Biochemist: The target is the Ada DNA repair metal-binding domain-containing protein from Hyphomicrobiales, and the binder is an antibody Fv with a heavy chain (HC) and a light chain (LC).
Target sequence: MSKSPANLHRALDEAACWQAVQTRDKTADGQFWYGVRTTGVFCRPHCPSRPARRENVTFHATRAEAIEAGYRPCKRCKPDDERR
Starting binder, HC then LC: VH: QVQLPESGPRLVKPSETLSLTCSVSGESINTIRKYWTWIRQHPGKGLEWIGNIAVSGNAVYSPSLKTRLTISIDTSKNQFYLRLNSATAADTAVYYCARETWNLYSGSGYWDTIDVWGQGTTVTVSS VL: DIVMTQSPLSLPVTPGEPASISCRSSQSLQDSDGNSYLDWYLQKPGQSPQLLIYLASSRASGVPDRFSGSGSGTYFTLKISRVEAEDVGVYYCMQNLELPYTFGQGTKVEIK

Modelled complex:
């Protein structure tokens, strides 16, 4: 497993994260990122792209965690672009 | 120099499983920002991206094949694999393994591309 | 899936003359920053495909400057300013805005 110890210190509330994704809550930006298994990308919570099914979504406390999990940045919400 | 030779049976009977191996040489398969990819080219038709896998084990599949397709990776052997169940004549193609790489581009973002291709292996599905 | 349509499908050329291939997508390939996620590949006879152009207009490493890409949104063009004999083969456009990545049908370029 390639998980780092940092993931063990900050547990995300997945239900709250999922609610933020479903409502495209921009105030959650920078607090977490979400990966989509079926597309292989990670996104900002308010990404305008099509809805993912909950079963295909993973939550990540940092962009580095999402990249390490094998996700690449979404081209629509550009979660890798710090200027946003 | 990175090379991606494909290997496996060249003739597959209908309803059987099509299985291929890509043996990566010239670099470690255990690399982030790279995706180990299968693409096929049908006789008289063009290219079809069929899926990839990241070193983490996360695989992404073309929707048209996802119910029959498994892509897996073995970093200790520096190999990745294709299994396509319930083969039909429509699966006859040249199969390529390939490398997708995504790169950060300063300023406005990133890009990805298929930057290394294997030489291809022809698989025929026929009784 | 995004459908990619190339024209022409067959392109006989005379060496030394220019050539042009078009590619149209069923939906925009452009992001909010103006990047268009369109690549061009060449498959020479008996070889695997090789990358020529990425992001619609950026030339891949080692690709001669007689190859240029242009366009944005839904319409893209690959130009060869002066065709050489080594440029024969099948040219493919591919979108990589979203999965599954999809290719055009190919344009066969051959010496007439």
């Amino acid at each position: 497993m390639s998980k780092s110890p940092a993931n063990l210190h900050r547990a995300l509330d997945e239900a709250a994260c999922w609610q933020a994704v479903q409502t495209r809550d921009k105030t959650a930006d920078g607090q977490f990122w979400y990966g989509v298994r079926t597309t292989g990308v990670f996104c900002r919570p308010h990404c305008p792209s099509r809805p993912a099914r909950r079963e295909n979504v993973t939550f990540h406390a940092t962009r580095a965690e999402a990249i390490e999990a094998g996700y690449r940045p979404c081209k629509r919400c550009k979660p890798d672009d710090e200027r946003r | 120099q990175v090379q991606l030779p494909e290997s496996g049976p060249r003739l597959v009977k209908p309803s059987e499983t099509l299985s291929l191996t890509c043996s990566v040489s010239g670099e470690s398969i255990n690399t982030i920002r790279k995706y180990w990819t299968w693409i096929r080219q049908h006789p008289g038709k063009g290219l079809e991206w069929i899926g990839n896998i990241a070193v983490s084990g996360n695989a992404v599949y073309s929707p048209s094949l996802k119910t029959r397709l498994t892509i897996s990776i073995d970093t200790s052997k520096n190999q990745f694999y294709l299994r396509l169940n319930s083969a039909t004549a429509a699966d006859t193609a040249v199969y390529y393994c390939a490398r997708e790489t995504w790169n950060l581009y300063s300023g406005s973002g990133y890009w990805d591309t298929i930057d290394v291709w294997g030489q291809g292996t022809t698989v025929t599905v026929s009784s | 899936d995004i459908v990619m349509t190339q024209s022409p499908l067959s392109l006989p050329v005379t060496p030394g003359e220019p050539a042009s291939i078009s590619c149209r997508s069923s939906q925009s390939l452009q992001d909010s920053d103006g990047n268009s996620y369109l690549d061009w590949y060449l498959q020479k006879p008996g070889q695997s495909p090789q990358l020529l152009i990425y992001l619609a207009s950026s030339r891949a490493s080692g690709v001669p400057d007689r190859f240029s890409g242009s366009g944005s949104g839904t319409y893209f063009t690959l130009k060869i300013s002066r065709v050489e004999a080594e440029d024969v083969g099948v040219y493919y456009c591919m979108q990589n805005l979203e999965l599954p990545y999809t290719f055009g049908q190919g344009t066969k370029v051959e010496i007439k």
The structures and the rankings discussed here all come from a structure prediction model, and no experiment has checked them.

Biochemist: Take the starting design as the baseline and count residues straight along each chain. The first mutant has one mutation in CDR-L1, LC Asp33 to Glu. How does it do?

Structural biologist: It is predicted to bind worse, so the baseline stays. In the baseline, LC Asp33 packs against target Lys78 and forms salt bridges with target Lys78 and Arg84, despite sitting near the like-charged target Asp81. Glu keeps the packing and the awkward neighbor but loses both salt bridges. The charge is unchanged, so the likely problem is the longer side chain. Contacts of HC Leu104 with target Asp80 and LC Leu99 with target Thr39 also disappear.

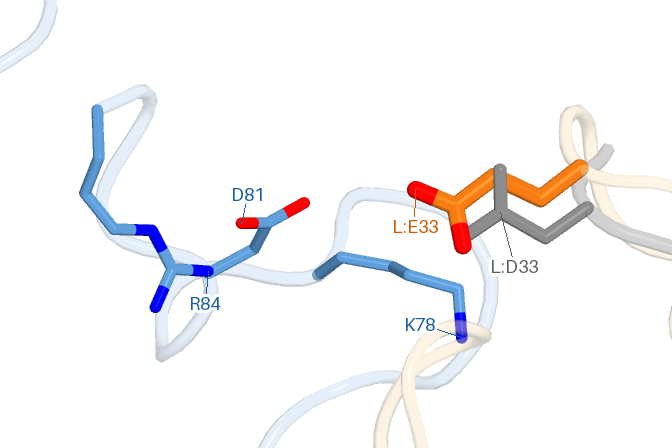
Close-up of LC Asp33 to Glu, with the old side chain in gray, the new one in orange and target residues Lys78, Asp81 and Arg84 in blue. Dashes in these pictures mark polar contacts in a single prediction; the text goes by what most predictions agree on, which may be fewer bonds.

Biochemist: The next mutant pairs HC Tyr110 to Arg, in CDR-H3, with LC Asp33 to Gly. What happens?

Structural biologist: This one is predicted to bind far worse than the baseline, which is kept. HC Tyr110 normally packs on target Pro73 and Lys75, and its side chain hydrogen-bonds to the backbone of Pro73. In the mutant, the model no longer settles on a reliable docking, so no new contacts can be read. An inference from charge is that Arg is poorly suited to a spot beside Lys75, while Gly removes an acid that faced Lys78 and Arg84. The two effects can't be separated.

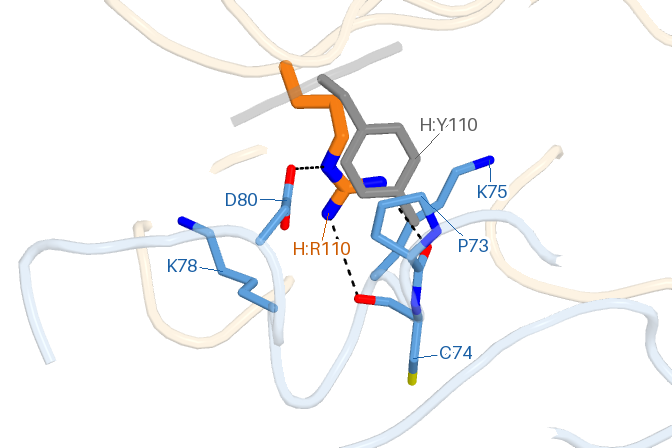
Close-up of HC Tyr110 to Arg, with target residues Pro73, Cys74, Lys75, Lys78 and Asp80.

Biochemist: Now HC Ser108 to Gln, in CDR-H3, together with LC Tyr37 to Gly, in CDR-L1.

Structural biologist: Predicted to bind worse; the baseline holds. HC Ser108 had a hydrogen bond from its own backbone to target Lys78, and LC Tyr37 packed on target Lys75. Neither replacement keeps a lasting contact. Gly has no side chain to cover Lys75, which probably contributes, though the share of each mutation is unknown. Nearby, HC Tyr110 picks up packing on target Asp80 but drops its hydrogen bond to the Pro73 backbone, and HC Leu104 and HC Gly107 lose their contacts with Asp80 and Arg83.

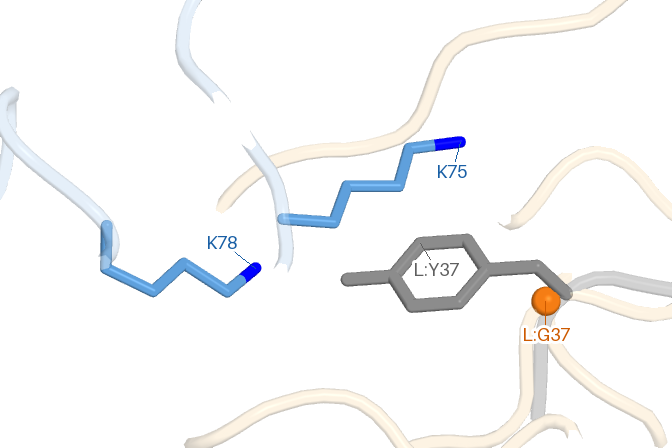
Close-up of LC Tyr37 to Gly, with target residues Lys75 and Lys78.

Biochemist: What about HC Asp112 to Ser, in CDR-H3, combined with LC Tyr37 to Trp?

Structural biologist: That mutant, too, is predicted to bind worse, and the baseline is unchanged. HC Asp112 made salt bridges with target Arg72 and Lys75; Ser manages only a hydrogen bond to Lys75. LC Trp37 still packs on Lys75, as Tyr did. Elsewhere the contacts reshuffle: HC Arg33 gains a salt bridge with target Asp80, for example, while HC Trp102 stops packing on target Ile67. Losing a negative charge that faced two positive ones is a plausible cause, but the Trp may also play a part.

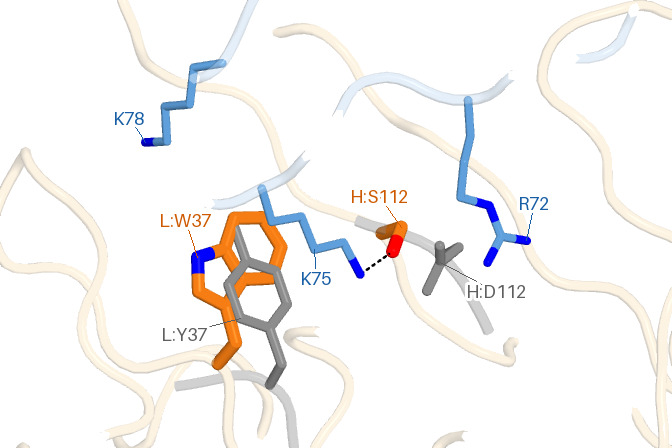
Close-up of HC Asp112 to Ser and LC Tyr37 to Trp, with target residues Arg72, Lys75 and Lys78.

Biochemist: Staying on the light chain, try LC Tyr37 to Val with LC Asn96 to Gln, the latter in CDR-L3.

Structural biologist: Again the mutant is predicted to bind worse than the baseline, which carries on. The direct contacts look much the same: Val37 still packs on target Lys75, and residue 96 still hydrogen-bonds to Lys75 through its own backbone. What goes missing is more distant, namely HC Leu104 on target Asp80 and the HC Gly107 backbone hydrogen bond to target Arg83. The contacts at the mutated positions don't explain the drop.

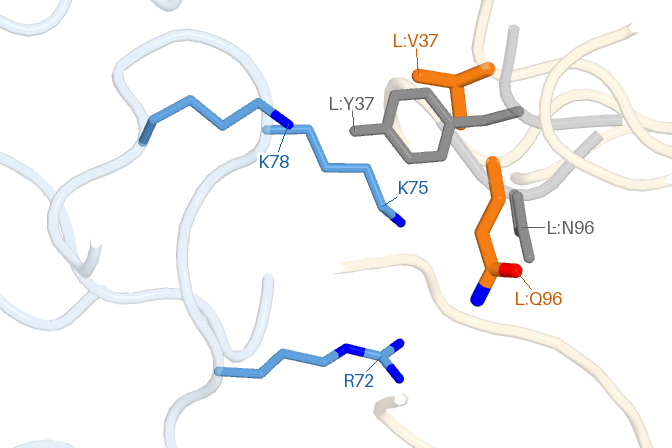
Close-up of LC Tyr37 to Val and LC Asn96 to Gln, with target residues Arg72, Lys75 and Lys78.

Biochemist: In CDR-H1, HC Tyr35 to Ala trims a large aromatic residue to a methyl group. The effect?

Structural biologist: No real change: it is predicted to bind about as well as the baseline, and it is not carried forward. HC Tyr35 packed on target Gly70 and Arg72 and hydrogen-bonded through its side chain to the Gly70 backbone. Ala only grazes Arg72. HC Trp102 also loses its packing on target Ile67 and Pro73, and HC Gly107 its bond to Arg83. With so much lost and so little predicted effect, the contacts don't account for the result.

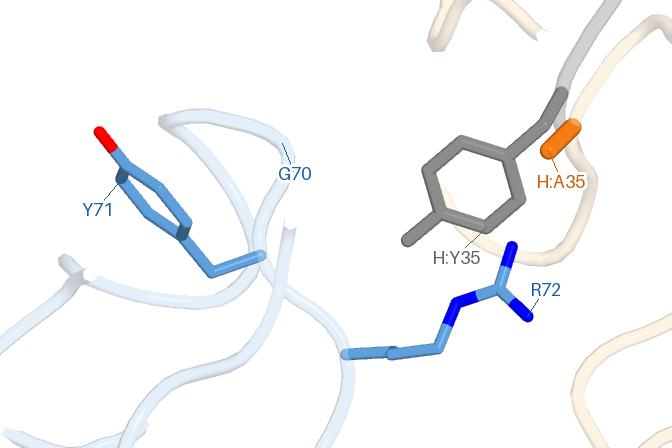
Close-up of HC Tyr35 to Ala, with target residues Gly70, Tyr71 and Arg72.

Biochemist: Back to CDR-L1, with LC Asp33 to Pro alone.

Structural biologist: Worse than the baseline in predicted binding, so the Asp remains. Pro33 still packs on target Lys78, but the salt bridges to target Lys78 and Arg84 are gone, as is the HC Gly107 backbone hydrogen bond to Arg83. Pro has no charge to offer two basic residues, which is the simplest reading. Together with the Glu mutant, this suggests that residue 33 needs both an acid and the shorter side chain.

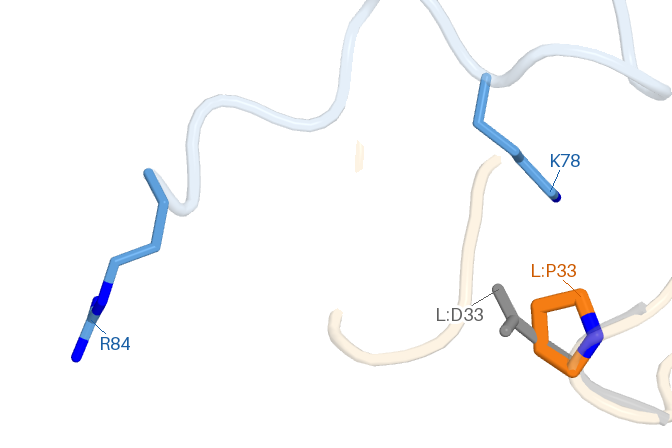
Close-up of LC Asp33 to Pro, with target residues Lys78 and Arg84.

Biochemist: Next, HC Tyr35 to Asn together with LC Leu97 to Gly, in CDR-L3.

Structural biologist: The prediction is far worse binding, and the baseline survives. HC Tyr35 had its packing and hydrogen bond around target Gly70 and Arg72, and LC Leu97 packed on target Lys75. With both replaced, the model gives no dependable placement of the binder, so there are no contacts to interpret. Ala at HC 35 was tolerated, so losing the Tyr side chain is not enough by itself to explain this. The fault could lie with Asn, with Gly or with the pair.

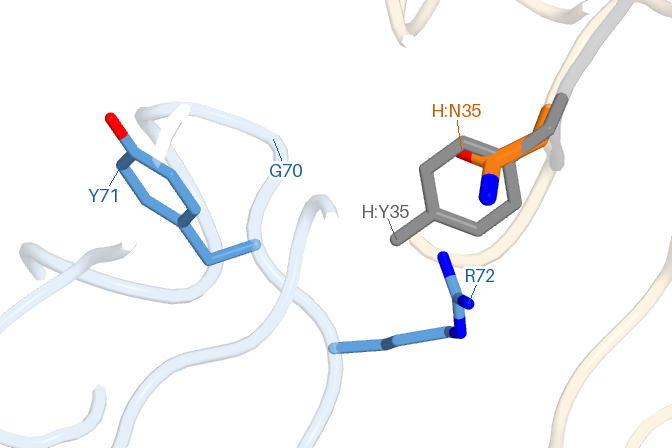
Close-up of HC Tyr35 to Asn, with target residues Gly70, Tyr71 and Arg72.

Biochemist: And LC Asn96 to Leu by itself?

Structural biologist: It is predicted to bind worse, leaving the baseline in place. The hydrogen bond from the residue 96 backbone to target Lys75 survives, as expected for a contact that doesn't use the side chain. The recorded loss is at LC Asp33, which gives up its salt bridge with target Arg84. How a mutation at 96 leads to that isn't clear from the contacts.

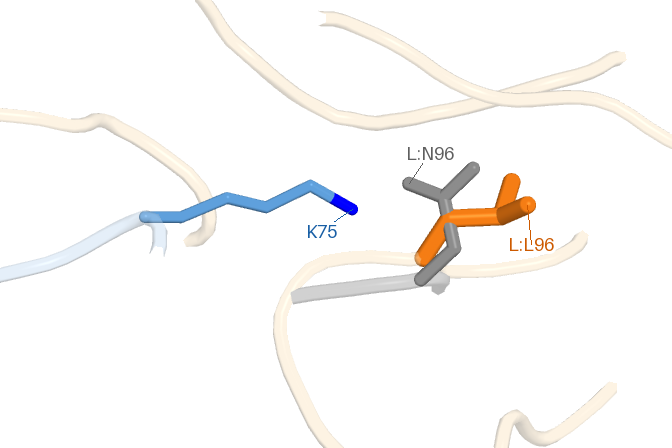
Close-up of LC Asn96 to Leu, with target residue Lys75.

Biochemist: Also in CDR-L3, LC Tyr101 to Asn.

Structural biologist: Predicted binding is about the same, and the baseline keeps its Tyr. That Tyr hydrogen-bonds to target Arg72, whereas Asn makes no steady contact with the target. Meanwhile HC Ile32 gains packing on target Ile67, HC Arg33 gains a salt bridge with target Asp80, and HC Tyr35 shifts its hydrogen bond from the Gly70 backbone to that of Tyr71. HC Trp102 and HC Leu104 lose packing on Ile67 and Asp80. These gains may roughly offset the losses.

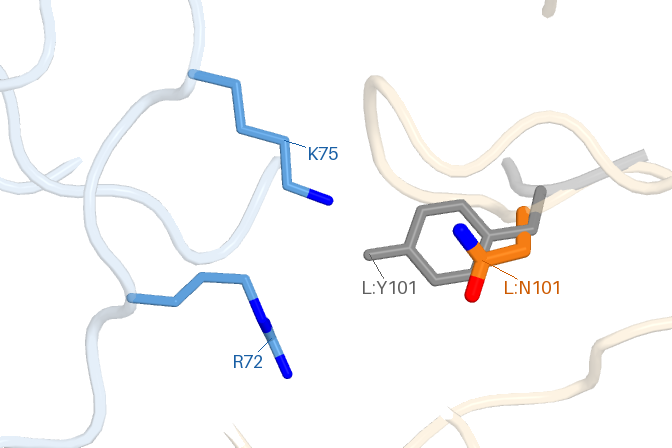
Close-up of LC Tyr101 to Asn, with target residues Arg72 and Lys75.

Biochemist: Then LC Leu99 to Trp, a much bulkier side chain in the same loop.

Structural biologist: Far worse predicted binding, and no change of baseline. LC Leu99 packs on target Thr39. With Trp there, the model loses confidence in how the proteins dock. Size is the likely reason: Trp may simply be too large for the space that Leu occupies.

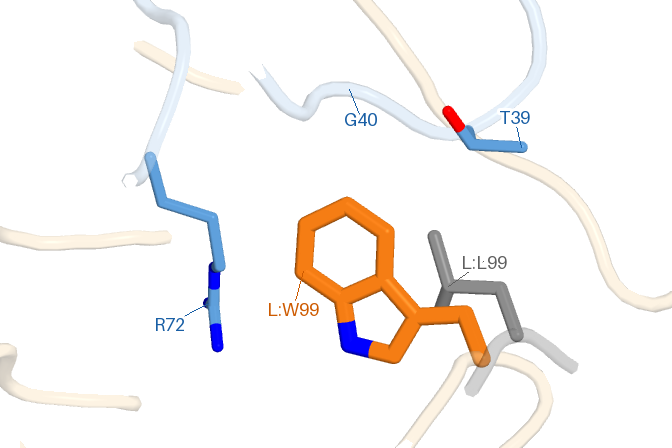
Close-up of LC Leu99 to Trp, with target residues Thr39, Gly40 and Arg72.

Biochemist: Two positions earlier, LC Leu97 to Phe.

Structural biologist: This mutant is predicted to bind better and becomes the new baseline. Leu packed on target Lys75 alone; Phe packs on both Lys75 and Arg76. A larger aromatic face can cover more of these long basic side chains, which may be the source of the gain.

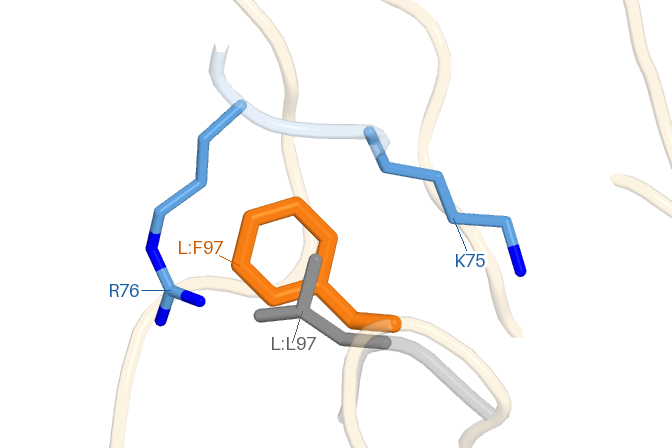
Close-up of LC Leu97 to Phe, with target residues Lys75 and Arg76.

Biochemist: With LC Phe97 in place, consider HC Asn58 to Leu, in CDR-H2.

Structural biologist: Better again in predicted binding, so HC Leu58 joins the baseline. Asn58 lay near target Arg37, Gly40, Ala69 and Tyr71 without making much of any of them. Leu packs firmly on Arg37, Gly70 and Tyr71. The cost is packing by HC Ala54 on Gly70 and by LC Leu99 on Thr39. A greasy side chain seems to use this surface better than a polar one.

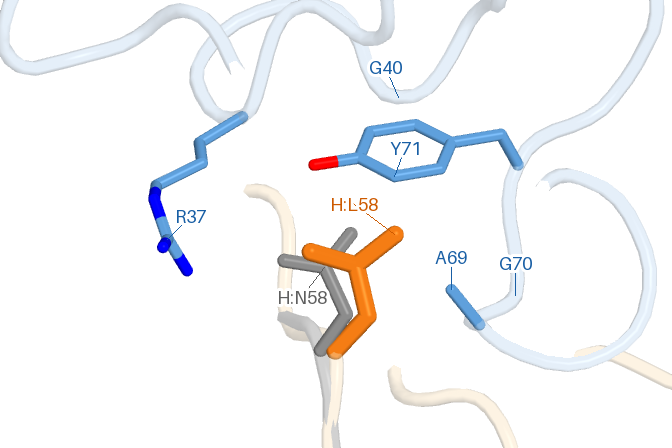
Close-up of HC Asn58 to Leu, with target residues Arg37, Gly40, Ala69, Gly70 and Tyr71.

Biochemist: Arg37 is right there, so what does HC Leu58 to Glu do?

Structural biologist: It is predicted to bind far worse, and Leu stays in the baseline. Glu does form a salt bridge with target Arg37, and HC Ala54 regains its packing on target Gly70. But the Leu packing on Arg37, Gly70 and Tyr71 is gone. The inference is that nonpolar contact matters more here than one charge pair.

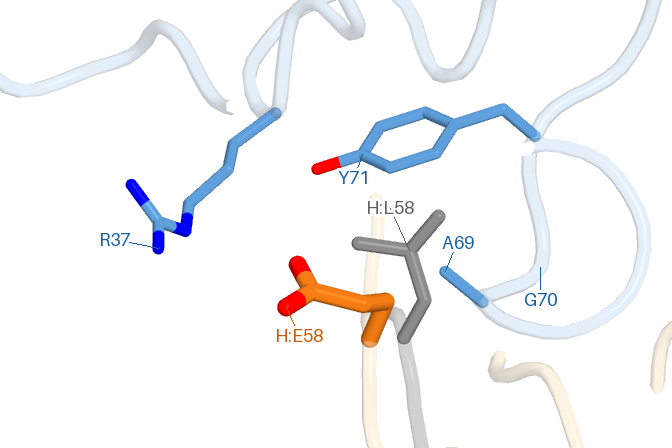
Close-up of HC Leu58 to Glu, with target residues Arg37, Ala69, Gly70 and Tyr71.

Biochemist: Now a pair on the heavy chain: Val55 to His, in CDR-H2, and Glu100 to Asp, in CDR-H3.

Structural biologist: Predicted to bind better, and both mutations enter the baseline. HC Val55 had no steady contact with the target. His55 packs on target Glu68 and hydrogen-bonds to both its side chain and its backbone. HC Asp100 keeps the salt bridge that Glu100 had with target Arg72. HC Ile32 also gains packing on target Ile67 and Glu68, while LC Ser32 loses a hydrogen bond to target Arg84. The new contacts point to His, a polar side chain beside an acid, but no mutant tests either mutation alone.

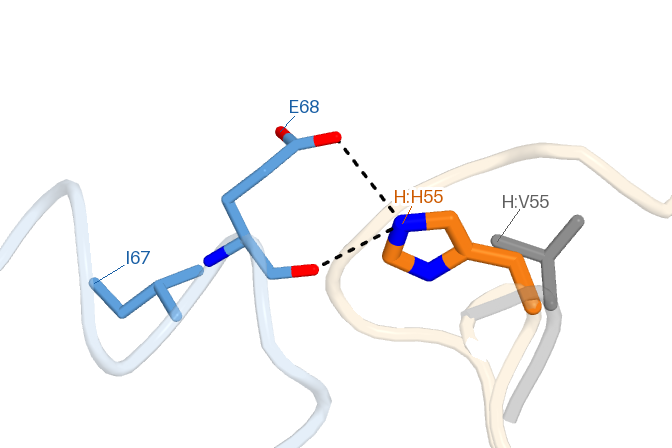
Close-up of HC Val55 to His, with target residues Ile67 and Glu68.

Biochemist: Return to LC 97 in this new baseline, with Phe97 to Thr.

Structural biologist: About equal in predicted binding, so Phe is retained. Thr has only slight contact with target Lys75, and neighboring LC Glu98 loses its salt bridge with target Arg76. Those losses would suggest a penalty, yet none is predicted. The advantage of Phe over Leu, seen in the earlier baseline, may therefore depend on the rest of the design.

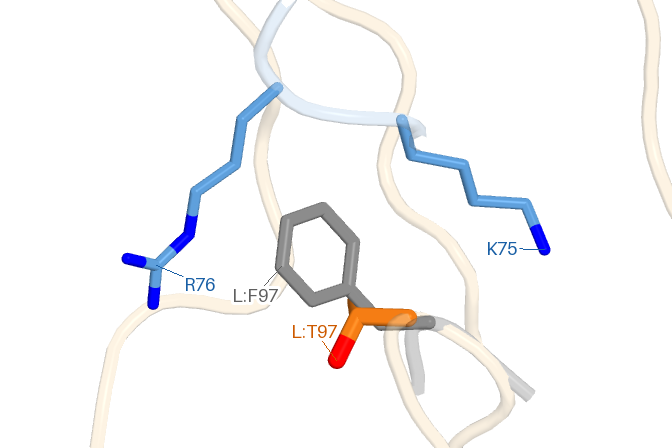
Close-up of LC Phe97 to Thr, with target residues Lys75 and Arg76.

Biochemist: What if HC Val60 to Ser, in CDR-H2, is joined by LC Leu99 to Glu?

Structural biologist: The pair is predicted to bind worse than the baseline, which stands. HC Val60 packed on target Thr39, and Ser makes only faint contact there. LC Glu99 gains a salt bridge with target Arg72, but HC Asn52 loses its hydrogen bond to that same Arg72. HC His55 also loses its packing on target Glu68 and its hydrogen bond to that side chain. The new salt bridge apparently doesn't repay these losses, and the blame can't be divided between the two mutations.

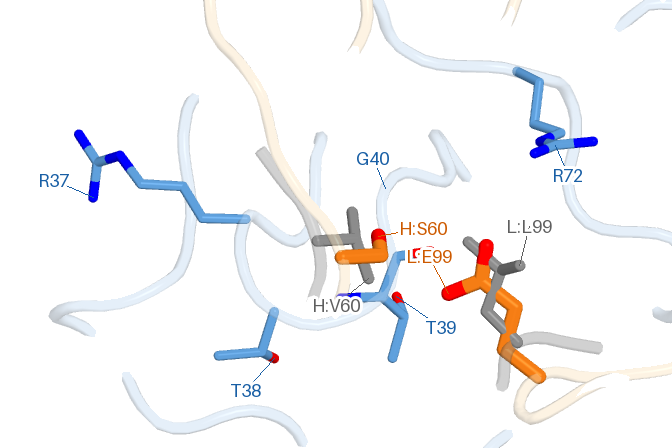
Close-up of HC Val60 to Ser and LC Leu99 to Glu, with target residues Arg37, Thr38, Thr39, Gly40 and Arg72.

Biochemist: One more pair: HC Ser108 to His with LC Phe97 to Arg.

Structural biologist: Predicted binding is about the same, so the baseline is left as it was. Residue 108 has no steady target contact before or after. LC Arg97 makes only light contact with target Lys75, a residue of like charge, and LC Glu98 again loses its salt bridge with Arg76. HC Tyr110 gains packing on target Arg72, which may compensate in part.

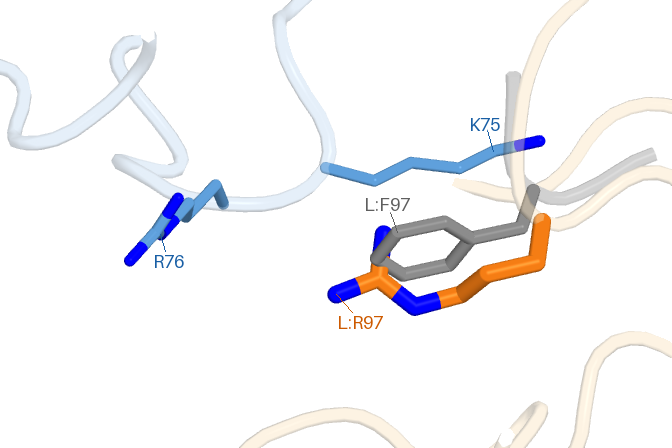
Close-up of LC Phe97 to Arg, with target residues Lys75 and Arg76.

Biochemist: So which design finishes as the best, and how does it differ from the start?

Structural biologist: It is the baseline carrying LC Leu97 to Phe, HC Asn58 to Leu, HC Val55 to His and HC Glu100 to Asp. It is predicted to bind far better than the starting design, with a confidently modelled interface.
Final binder, HC then LC: VH: QVQLPESGPRLVKPSETLSLTCSVSGESINTIRKYWTWIRQHPGKGLEWIGNIAHSGLAVYSPSLKTRLTISIDTSKNQFYLRLNSATAADTAVYYCARDTWNLYSGSGYWDTIDVWGQGTTVTVSS VL: DIVMTQSPLSLPVTPGEPASISCRSSQSLQDSDGNSYLDWYLQKPGQSPQLLIYLASSRASGVPDRFSGSGSGTYFTLKISRVEAEDVGVYYCMQNFELPYTFGQGTKVEIK

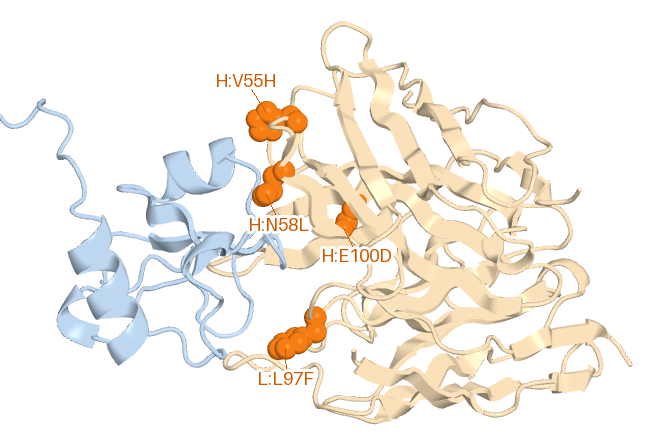
The whole final complex, with the target in pale blue, the binder in pale orange and the side chains that differ from the start as orange spheres.

Biochemist: What, then, does this target want from a binder?

Structural biologist: The predictions favor acids facing its basic stretch, target Arg72 to Lys78. LC Asp33 is the best-tested case: Glu and Pro each do worse alone, so keep Asp. HC Asp112 bridges Arg72 and Lys75, and its one replacement, Ser, did worse alongside a second mutation. HC Asp100 and LC Glu98 also pair with Arg72 and Arg76, though neither has been tested alone.

Around target Arg37, Gly70 and Tyr71, they favor a nonpolar side chain at HC 58: Leu beats both Asn and Glu. Nearby, LC 99 seems to want something modest and nonpolar, since Trp is far worse and Glu, paired with HC Val60 to Ser, is worse. His at HC 55 looks well matched to target Glu68, with the caveat that it arrived together with HC Asp100.

Keep LC Tyr37 and LC Asn96 as well. Every change at 37 did worse, though always in company, and Leu at 96 did worse alone. HC Tyr110 is best left aromatic beside Pro73 and Lys75, on the evidence of one double mutant.

Other positions look more forgiving. HC Tyr35 to Ala and LC Tyr101 to Asn each cost little in predicted binding, and at LC 97 Phe improved on Leu, yet Thr later did about as well. What to avoid is a bulky residue at LC 99, a charge at HC 58 and the loss of the acid at LC 33. A new salt bridge is no guarantee either: twice one formed, at HC 58 and LC 99, in a mutant predicted to bind worse.